Interviewer: A histidine on a short helix sits amid this site on DNA polymerase III subunit chi, from a Candidatus Competibacteraceae bacterium. The binder is a nanobody, numbered sequentially along its chain.

Target: MPDHKENGRALLACRLADKAYRLGHTVYLFTASEPQAMALDDLLWTFRQDSFVPHERYPIASEDGSPVLIGTAPPVEVNAQVLINCTEALPAGFEHYERIVELVDSKTEVLAKSRERFRQYRDQGFAPETHKL

Starting nanobody: QVQLVESGGGSVQPGESLRLSCQASGRIADMNYVAWYRQAPGKQRELVARIFSSGRTEYGDSAWGRFTISRDNTRNTVYLQMTSLNVEDTAVYYCNGSRPRPGGRIGFEEYWGRGTQVTVSS

A model of the two together, with the target as the first chain:
């Protein structure tokens, strides 16, 4: 069951990053672990045969970097327009991002686990963009 | 380096309107967002309104429906138009902004103004 949720989360994250990139936005895919970051990095090359999303792992070596960055660093340390939260944690530094994208499991018990995070967003005056897995 | 300077505060009666201005020394077009916060005596600082580089806006609960944030890139100024003011709106209003750190993709620079007092009393 965890593998299915992670696969679905990863695929949705890739589609949303691709969409944001095609709209001309820079993206940070915030992940909980280096294995998760590696899996997303690999998946972005292959998730759609006709899609080409320029991306790389954070931290970058060059000044400009790719439009889509993937990493475990807190979002406050990464400059991008769209934050895609691939973790279950409140992403530190979310307030600096123009768009905050949350990936939420539609199952009732998992949605209930997200309630505290959304309360914290609301308490700080933010309304993240929610996408159901 | 960006400096944010608020103006337009003052004393008004309940029901009246007031427009605050936040002028930036740098280009506000380069800011990810500019926001207005307020802090009443003995209370925590709270979001009033925020405007992003895209033009998208967000409002705090206390401001929704009565206040409007807008941006004029030519004048490097962000405005907060406040209407239907009441005594609970008495506070120091602060301009706040954030921009990408120059060079590379590493973080943001955040700025705060000194604040401007708004007093609503009969």
């Amino acid at each position: 069951m965890p593998d299915h949720k992670e696969n679905g989360r990863a695929l949705l994250a890739c589609r949303l990053a691709d969409k944001a990139y095609r709209l001309g936005h820079t993206v940070y895919l915030f992940t909980a672990s280096e294995p998760q970051a590696m899996a997303l990095d690999d998946l972005l090359w292959t998730f759609r045969q006709d899609s080409f999303v320029p991306h790389e792992r954070y931290p970058i070596a060059s000044e400009d970097g790719s439009p889509v960055l993937i990493g475990t660093a807190p979002p406050v340390e990464v400059n991008a327009q769209v934050l895609i939260n691939c973790t279950e944690a409140l992403p530190a530094g979310f307030e600096h991002y123009e768009r905050i994208v949350e990936l939420v499991d539609s199952k009732t018990e998992v949605l209930a686990k997200s309630r505290e995070r959304f309360r914290q967003y609301r308490d700080q005056g933010f309304a993240p963009e929610t996408h159901k897995l | 380096q960006v400096q944010l300077v608020e103006s337009g505060g003052g004393s008004v009666q309940p029901g009246e309107s007031l427009r605050l201005s936040c002028q930036a020394s740098g280009r506000i077009a380069d800011m990810n967002y500019v926001a207005w916060y307020r802090q009443a005596p003995g209370k925590q600082r709270e979001l009033v309104a925020r405007i992003f580089s895209s033009g998208r806006t967000e409002y705090g609960d206390s401001a929704w429906g009565r206040f409007t944030i807008s941006r004029d890139n030519t004048r490097n100024t962000v405005y907060l138009q406040m209407t239907s003011l009441n005594v609970e709106d008495t506070a120091v209003y602060y301009c706040n902004g954030s921009r990408p750190r120059p060079g590379g993709r590493i973080g943001f620079e955040e700025y705060w103004g000194r604040g401007t007092q708004v007093t609503v009393s009969s």

What surrounds that histidine?

Designer: Target H96 meets binder N32, Y33, S98, F108 and E110. Nearby, CDR2 faces target E98 and F126, and CDR3 runs along target E77 to N79. Every complex here is a model, so structures and binding outcomes alike are predictions, not measurements.

Interviewer: Does Y33->F/G107->L/E110->A make the nanobody bind better?

Designer: No, predicted binding is far worse. In the parent, Y33 in CDR1 and E110 in CDR3 rest against target H96, while G107 pairs backbones with target E77. The variant has no reliable placement, and no single substitution can be blamed.

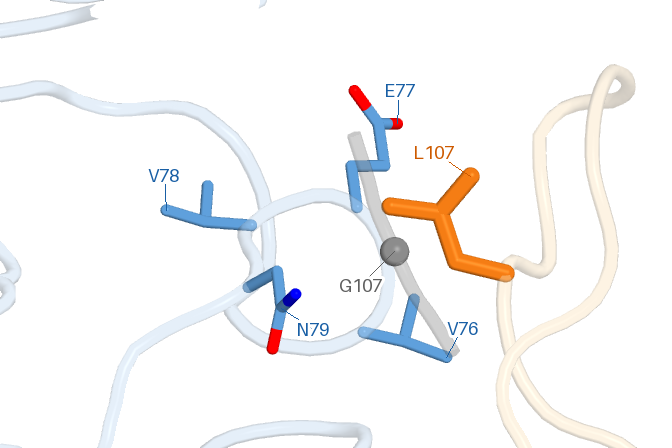
G107->L beside target E77 and N79, with the old side chain gray, the new one orange and target residues blue. In every panel, a dashed line is a polar contact in that particular model; the text goes by what most predictions agree on, which may be fewer bonds.

Interviewer: Is R50->T/G107->A deleterious?

Designer: Yes, severely, by prediction, and no dependable complex forms. Threonine may not reach target F126 as R50 does from CDR2, or alanine's methyl may crowd the backbone pairing.

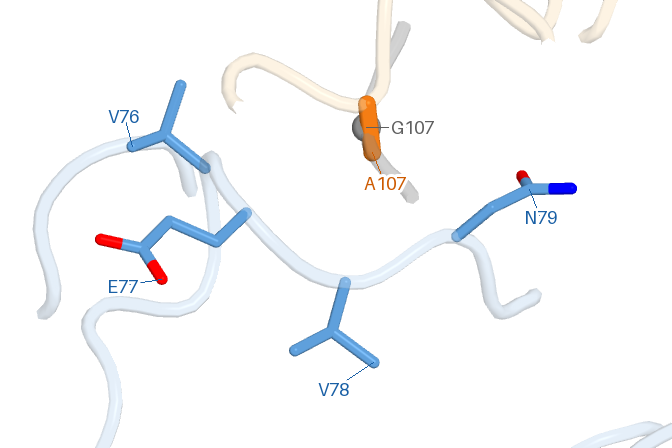
G107->A near target V76 through N79.

Interviewer: Does S98->T/F108->Y, in CDR3, enhance binding?

Designer: No, it reduces predicted binding and leaves the pose uncertain. Binder S98 hydrogen-bonds to target H96, and F108 nestles among target V78, N79, H96 and Y97. An extra methyl or hydroxyl may not fit there.

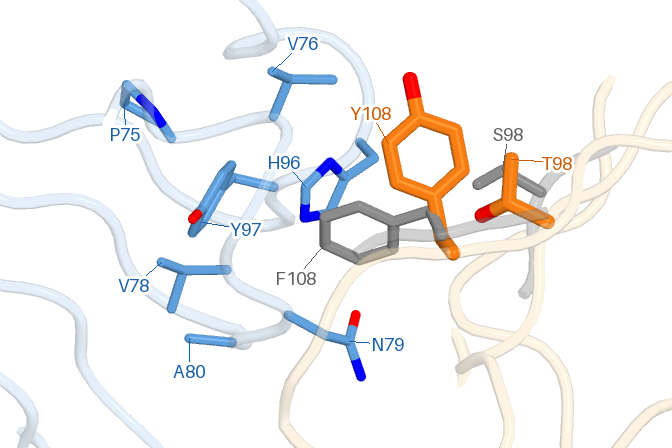
F108->Y and S98->T with target V78, N79, H96 and Y97.

Interviewer: Is F52->Y/G104->P/F108->R stronger or weaker than the parent?

Designer: Much weaker in the model, with no trustworthy pose. Binder F52 lies against target E98, and G104 grazes target E63. Proline restricts the loop and arginine puts charge in an aromatic ring's niche; either might hurt.

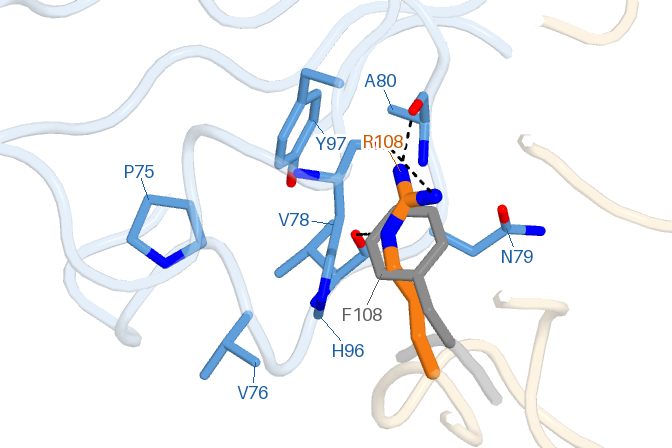
F108->R among target V78, N79, H96 and Y97.

Interviewer: Is R56->I, in CDR2, going to bind worse?

Designer: Yes, it is predicted worse. Arginine hydrogen-bonds to the backbone of target E98, which isoleucine's side chain cannot do, and it only brushes that residue. Binder S53 also loses its bond to E98, suggesting a looser CDR2 in this parent.

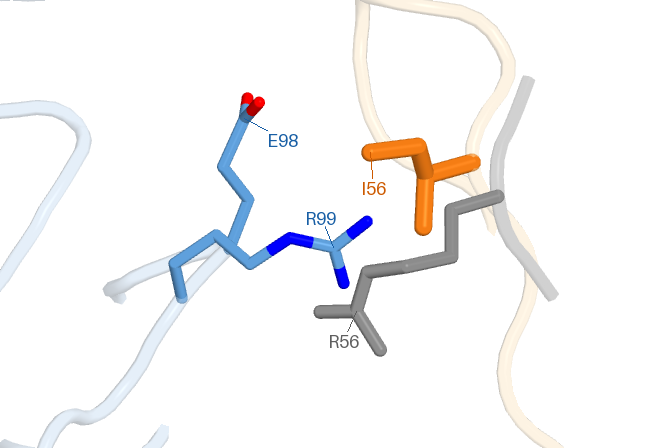
R56->I beside target E98 and R99.

Interviewer: Does R50->W/G103->R/G104->N improve binding?

Designer: No, computed binding falls sharply, without a credible pose. A bulky ring replaces the arginine against target F126, and both CDR3 glycines skimming target E63 gain side chains. Crowding or lost flexibility could be responsible.

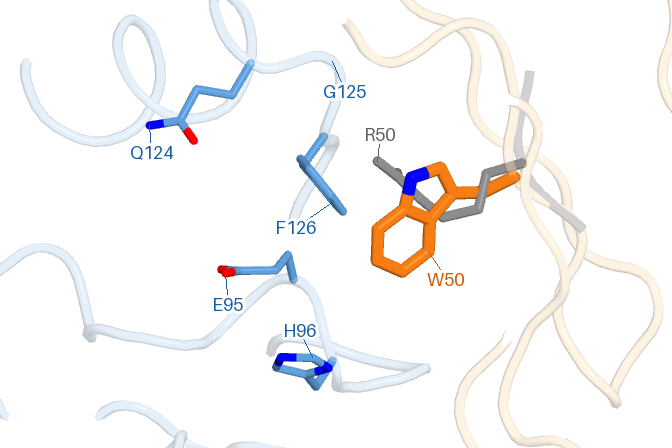
R50->W near target Q124, G125 and F126.

Interviewer: Is N32->L/G103->L/G104->S harmful?

Designer: Yes, very harmful in the prediction, and the placement is unresolved. Leucine cannot make the hydrogen bond from N32 in CDR1 to the backbone of target H96, but the glycine substitutions may matter too.

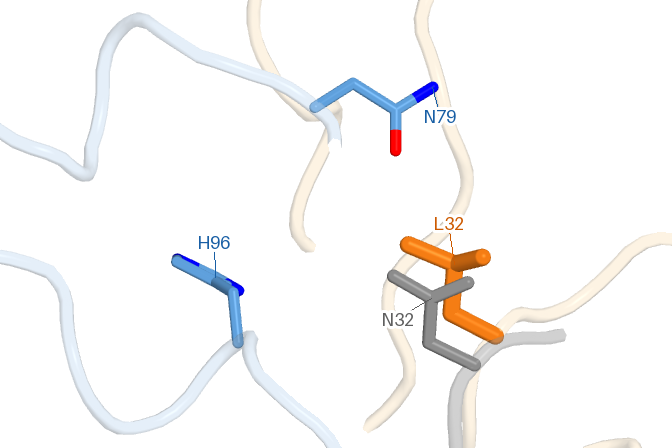
N32->L with target N79 and H96.

Interviewer: Does R50->K/F52->I/S98->G enhance binding?

Designer: No, it greatly reduces modelled binding, with no convincing complex. Side chains meeting target F126, E98 and H96 all shrink together, and glycine lacks serine's bonding hydroxyl. Their effects cannot be separated.

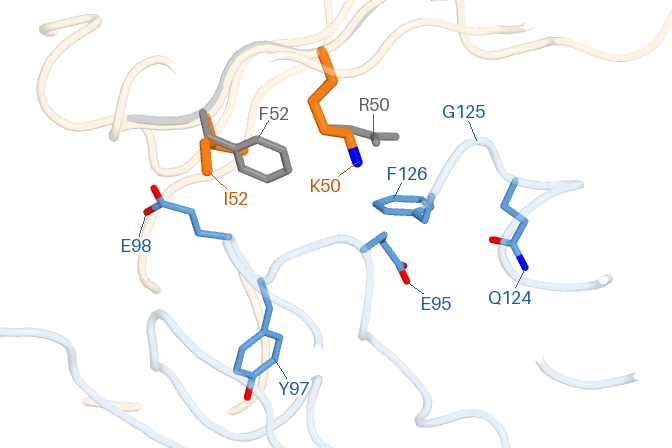
F52->I and R50->K laid onto the parent's pose, near target E98 and F126.

Interviewer: Is G107->L alone stronger or weaker?

Designer: Far weaker, by prediction, so this substitution suffices to unsettle the pose. Pairing with target E77 probably needs glycine's small size or backbone freedom, which fits the earlier alanine variant too.

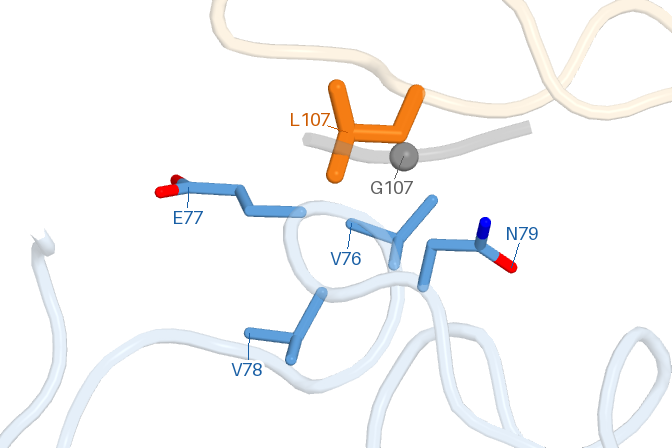
G107->L against target V76 through N79.

Interviewer: Will S98->A/R105->I bind worse?

Designer: Yes, it is expected to be far worse, and finds no settled position. R105 in CDR3 touches target T26, I60, L69 and N79 and hydrogen-bonds to the backbones of target S66 and N79. Isoleucine lacks that reach and polar tip, but alanine also removes the bond to target H96.

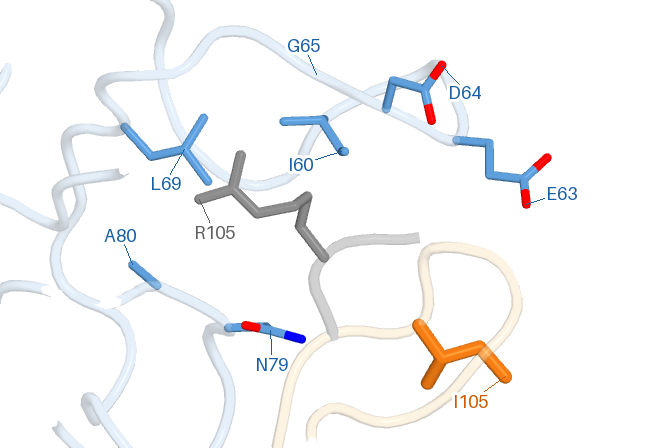
R105->I laid onto the parent's pose, near target I60, L69 and N79.

Interviewer: Does I106->N, in CDR3, make it bind better?

Designer: Yes, predicted binding goes up. Isoleucine only skims target Y58, E77 and N79, whereas asparagine hydrogen-bonds to Y58. An amide apparently suits these polar neighbors, and this variant becomes the parent.

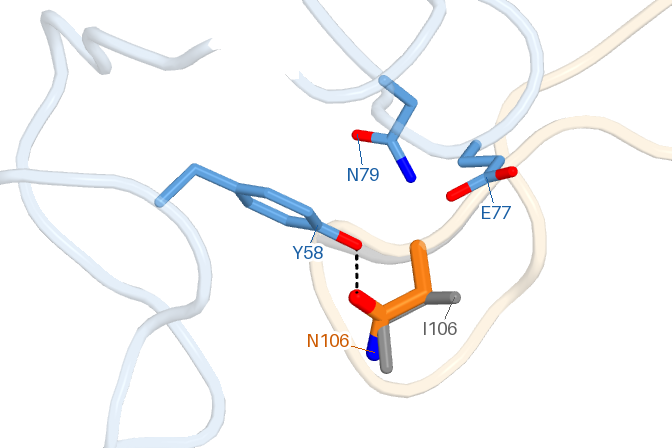
I106->N with target Y58, E77 and N79.

Interviewer: Is A29->S/E58->L/G104->R deleterious?

Designer: No, it is predicted to be advantageous, and all three carry forward. Binder position 29, in CDR1, has no lasting contact either way. In CDR2, L58 settles against target G125 and F126, which glutamate hardly reached. R104 trades glycine's backbone bond with target N79 for contact with target I60 and bonds to the backbones of target I60 and E63.

Binder Y37, L47 and R50 now engage target Q124, while R50 releases target G125 and F126, and binder S53 releases target E98. The credit cannot be divided.

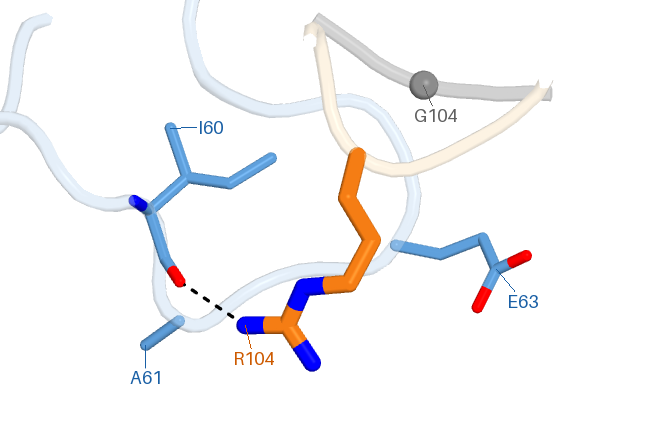
G104->R beside target I60, A61 and E63.

Interviewer: Does S98->V enhance binding?

Designer: No, it sharply reduces computed binding. Valine loses the hydrogen bond to target H96 and scarcely meets it, and binder R105 leaves target I60. New contacts, including a bond from binder Y33 to H96, apparently don't compensate. A small hydroxyl seems important here.

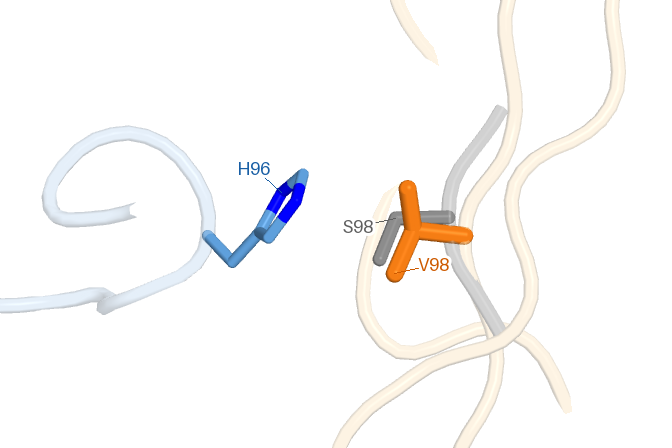
S98->V facing target H96.

Interviewer: Is R50->F/R104->S stronger or weaker?

Designer: Much weaker as modelled, with no reliable pose. Phenylalanine cannot keep R50's hydrogen bond to target Q124, and serine offers less surface to target I60. Either loss could matter.

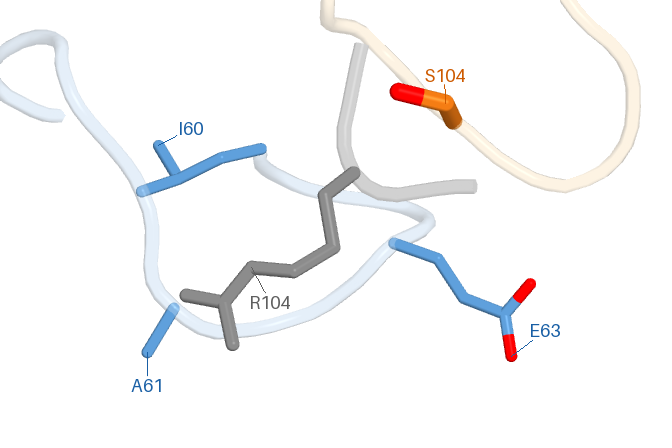
R104->S near target I60, A61 and E63.

Interviewer: Is R56->K going to bind worse?

Designer: No, about equally, by prediction. Lysine, also long and positive, still lies along target E98 and bonds to its backbone. The parent keeps arginine.

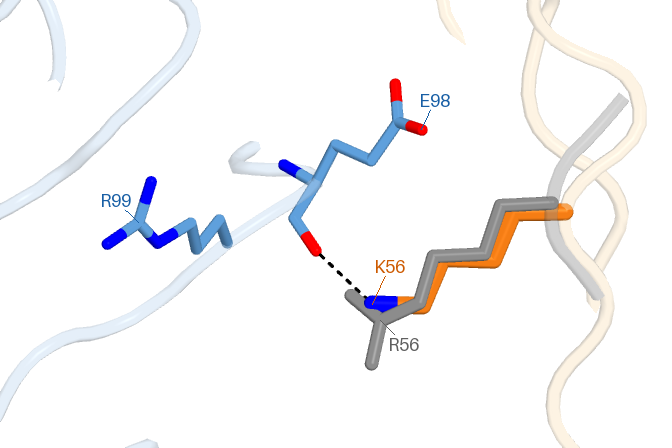
R56->K alongside target E98 and R99.

Interviewer: Does S54->N, in CDR2, improve binding?

Designer: No, predicted binding is far worse. Serine hydrogen-bonds to target E98; the longer asparagine hardly contacts it. Binder S53 picks up a bond to E98 and R50 returns to target F126, but binder Y37, L47 and R50 all lose target Q124. That suggests the whole face shifts.

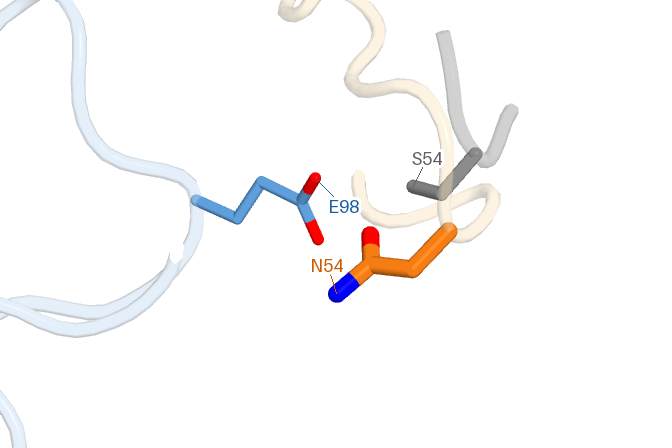
S54->N next to target E98.

Interviewer: Is F52->L/R104->L deleterious?

Designer: No, it is neutral in the prediction, so the parent stays. Binder L52 keeps target E98 but loses target Y97 and F126. L104 exchanges arginine's hydrogen bonds for contact with target I60 and D64. Binder N32 loses its bond to target H96, while binder Y33 and R50 gain contacts, so gains may offset losses.

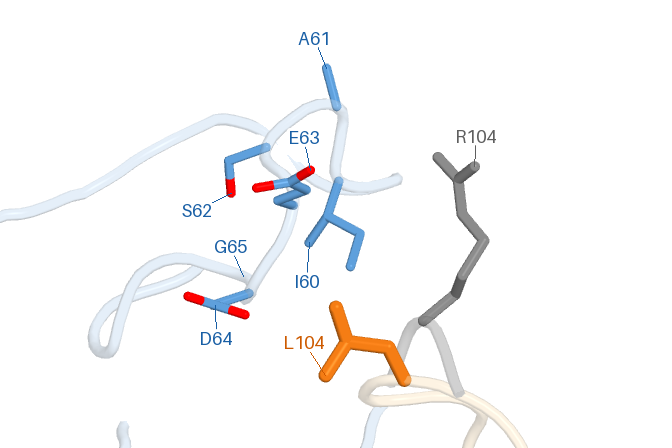
R104->L along target I60 through G65.

Interviewer: Does R56->I/R104->V enhance binding?

Designer: Yes, it enhances predicted binding, and both are kept. Binder I56 rests against target E98 without the backbone bond. V104 also gives up hydrogen bonds and sits against target I60 and D64. Binder F52 gains target H96, while R105 leaves target I60.

R56->I alone was unfavorable in the starting design, so valine may outweigh it, or the changed background may accommodate it. The contacts don't settle which.

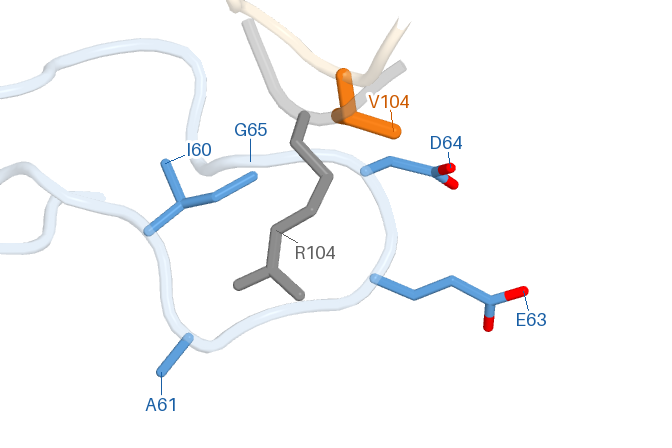
R104->V beside target I60 and D64.

Interviewer: Which design is best overall?

Designer: This last variant, carrying A29->S/R56->I/E58->L/G104->V/I106->N. It has a confident modelled interface and is predicted to bind far better than the start.

Final nanobody: QVQLVESGGGSVQPGESLRLSCQASGRISDMNYVAWYRQAPGKQRELVARIFSSGITLYGDSAWGRFTISRDNTRNTVYLQMTSLNVEDTAVYYCNGSRPRPGVRNGFEEYWGRGTQVTVSS

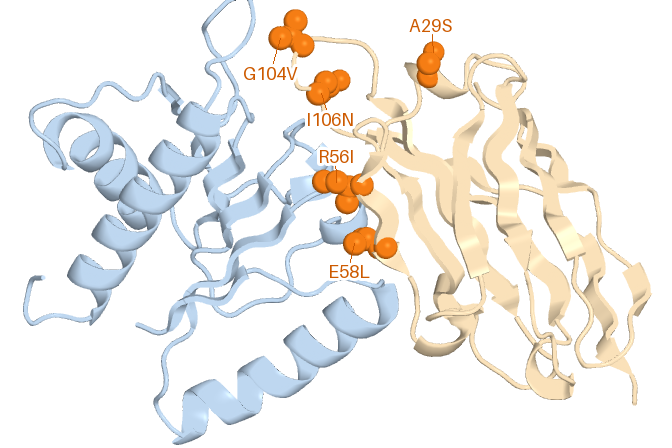
The final complex, with the target pale blue, the binder pale orange and side chains differing from the start as orange spheres.

Interviewer: What does this target want from a binder?

Designer: The predictions favor small hydroxyls at binder S98 and S54, bonding to target H96 and E98, and glycine at binder 107 for backbone pairing with target E77. Single substitutions support all three, and argue against valine, asparagine and leucine there, respectively. Asparagine is favored at binder 106, though its bond to target Y58 is not evident in the final model.

Evidence elsewhere comes from combined substitutions. The favored design keeps binder N32, Y33, F52 and F108 around target H96, the long R105 by target N79, and R50 bonded to target Q124. It places nonpolar side chains at binder 58, against target G125 and F126, and at 104, against target I60. Binder 56 accepts arginine or lysine, and isoleucine in the final context. Above all, the predictions favor avoiding added bulk where a serine or glycine already holds a close hydrogen bond to target H96, E98 or E77.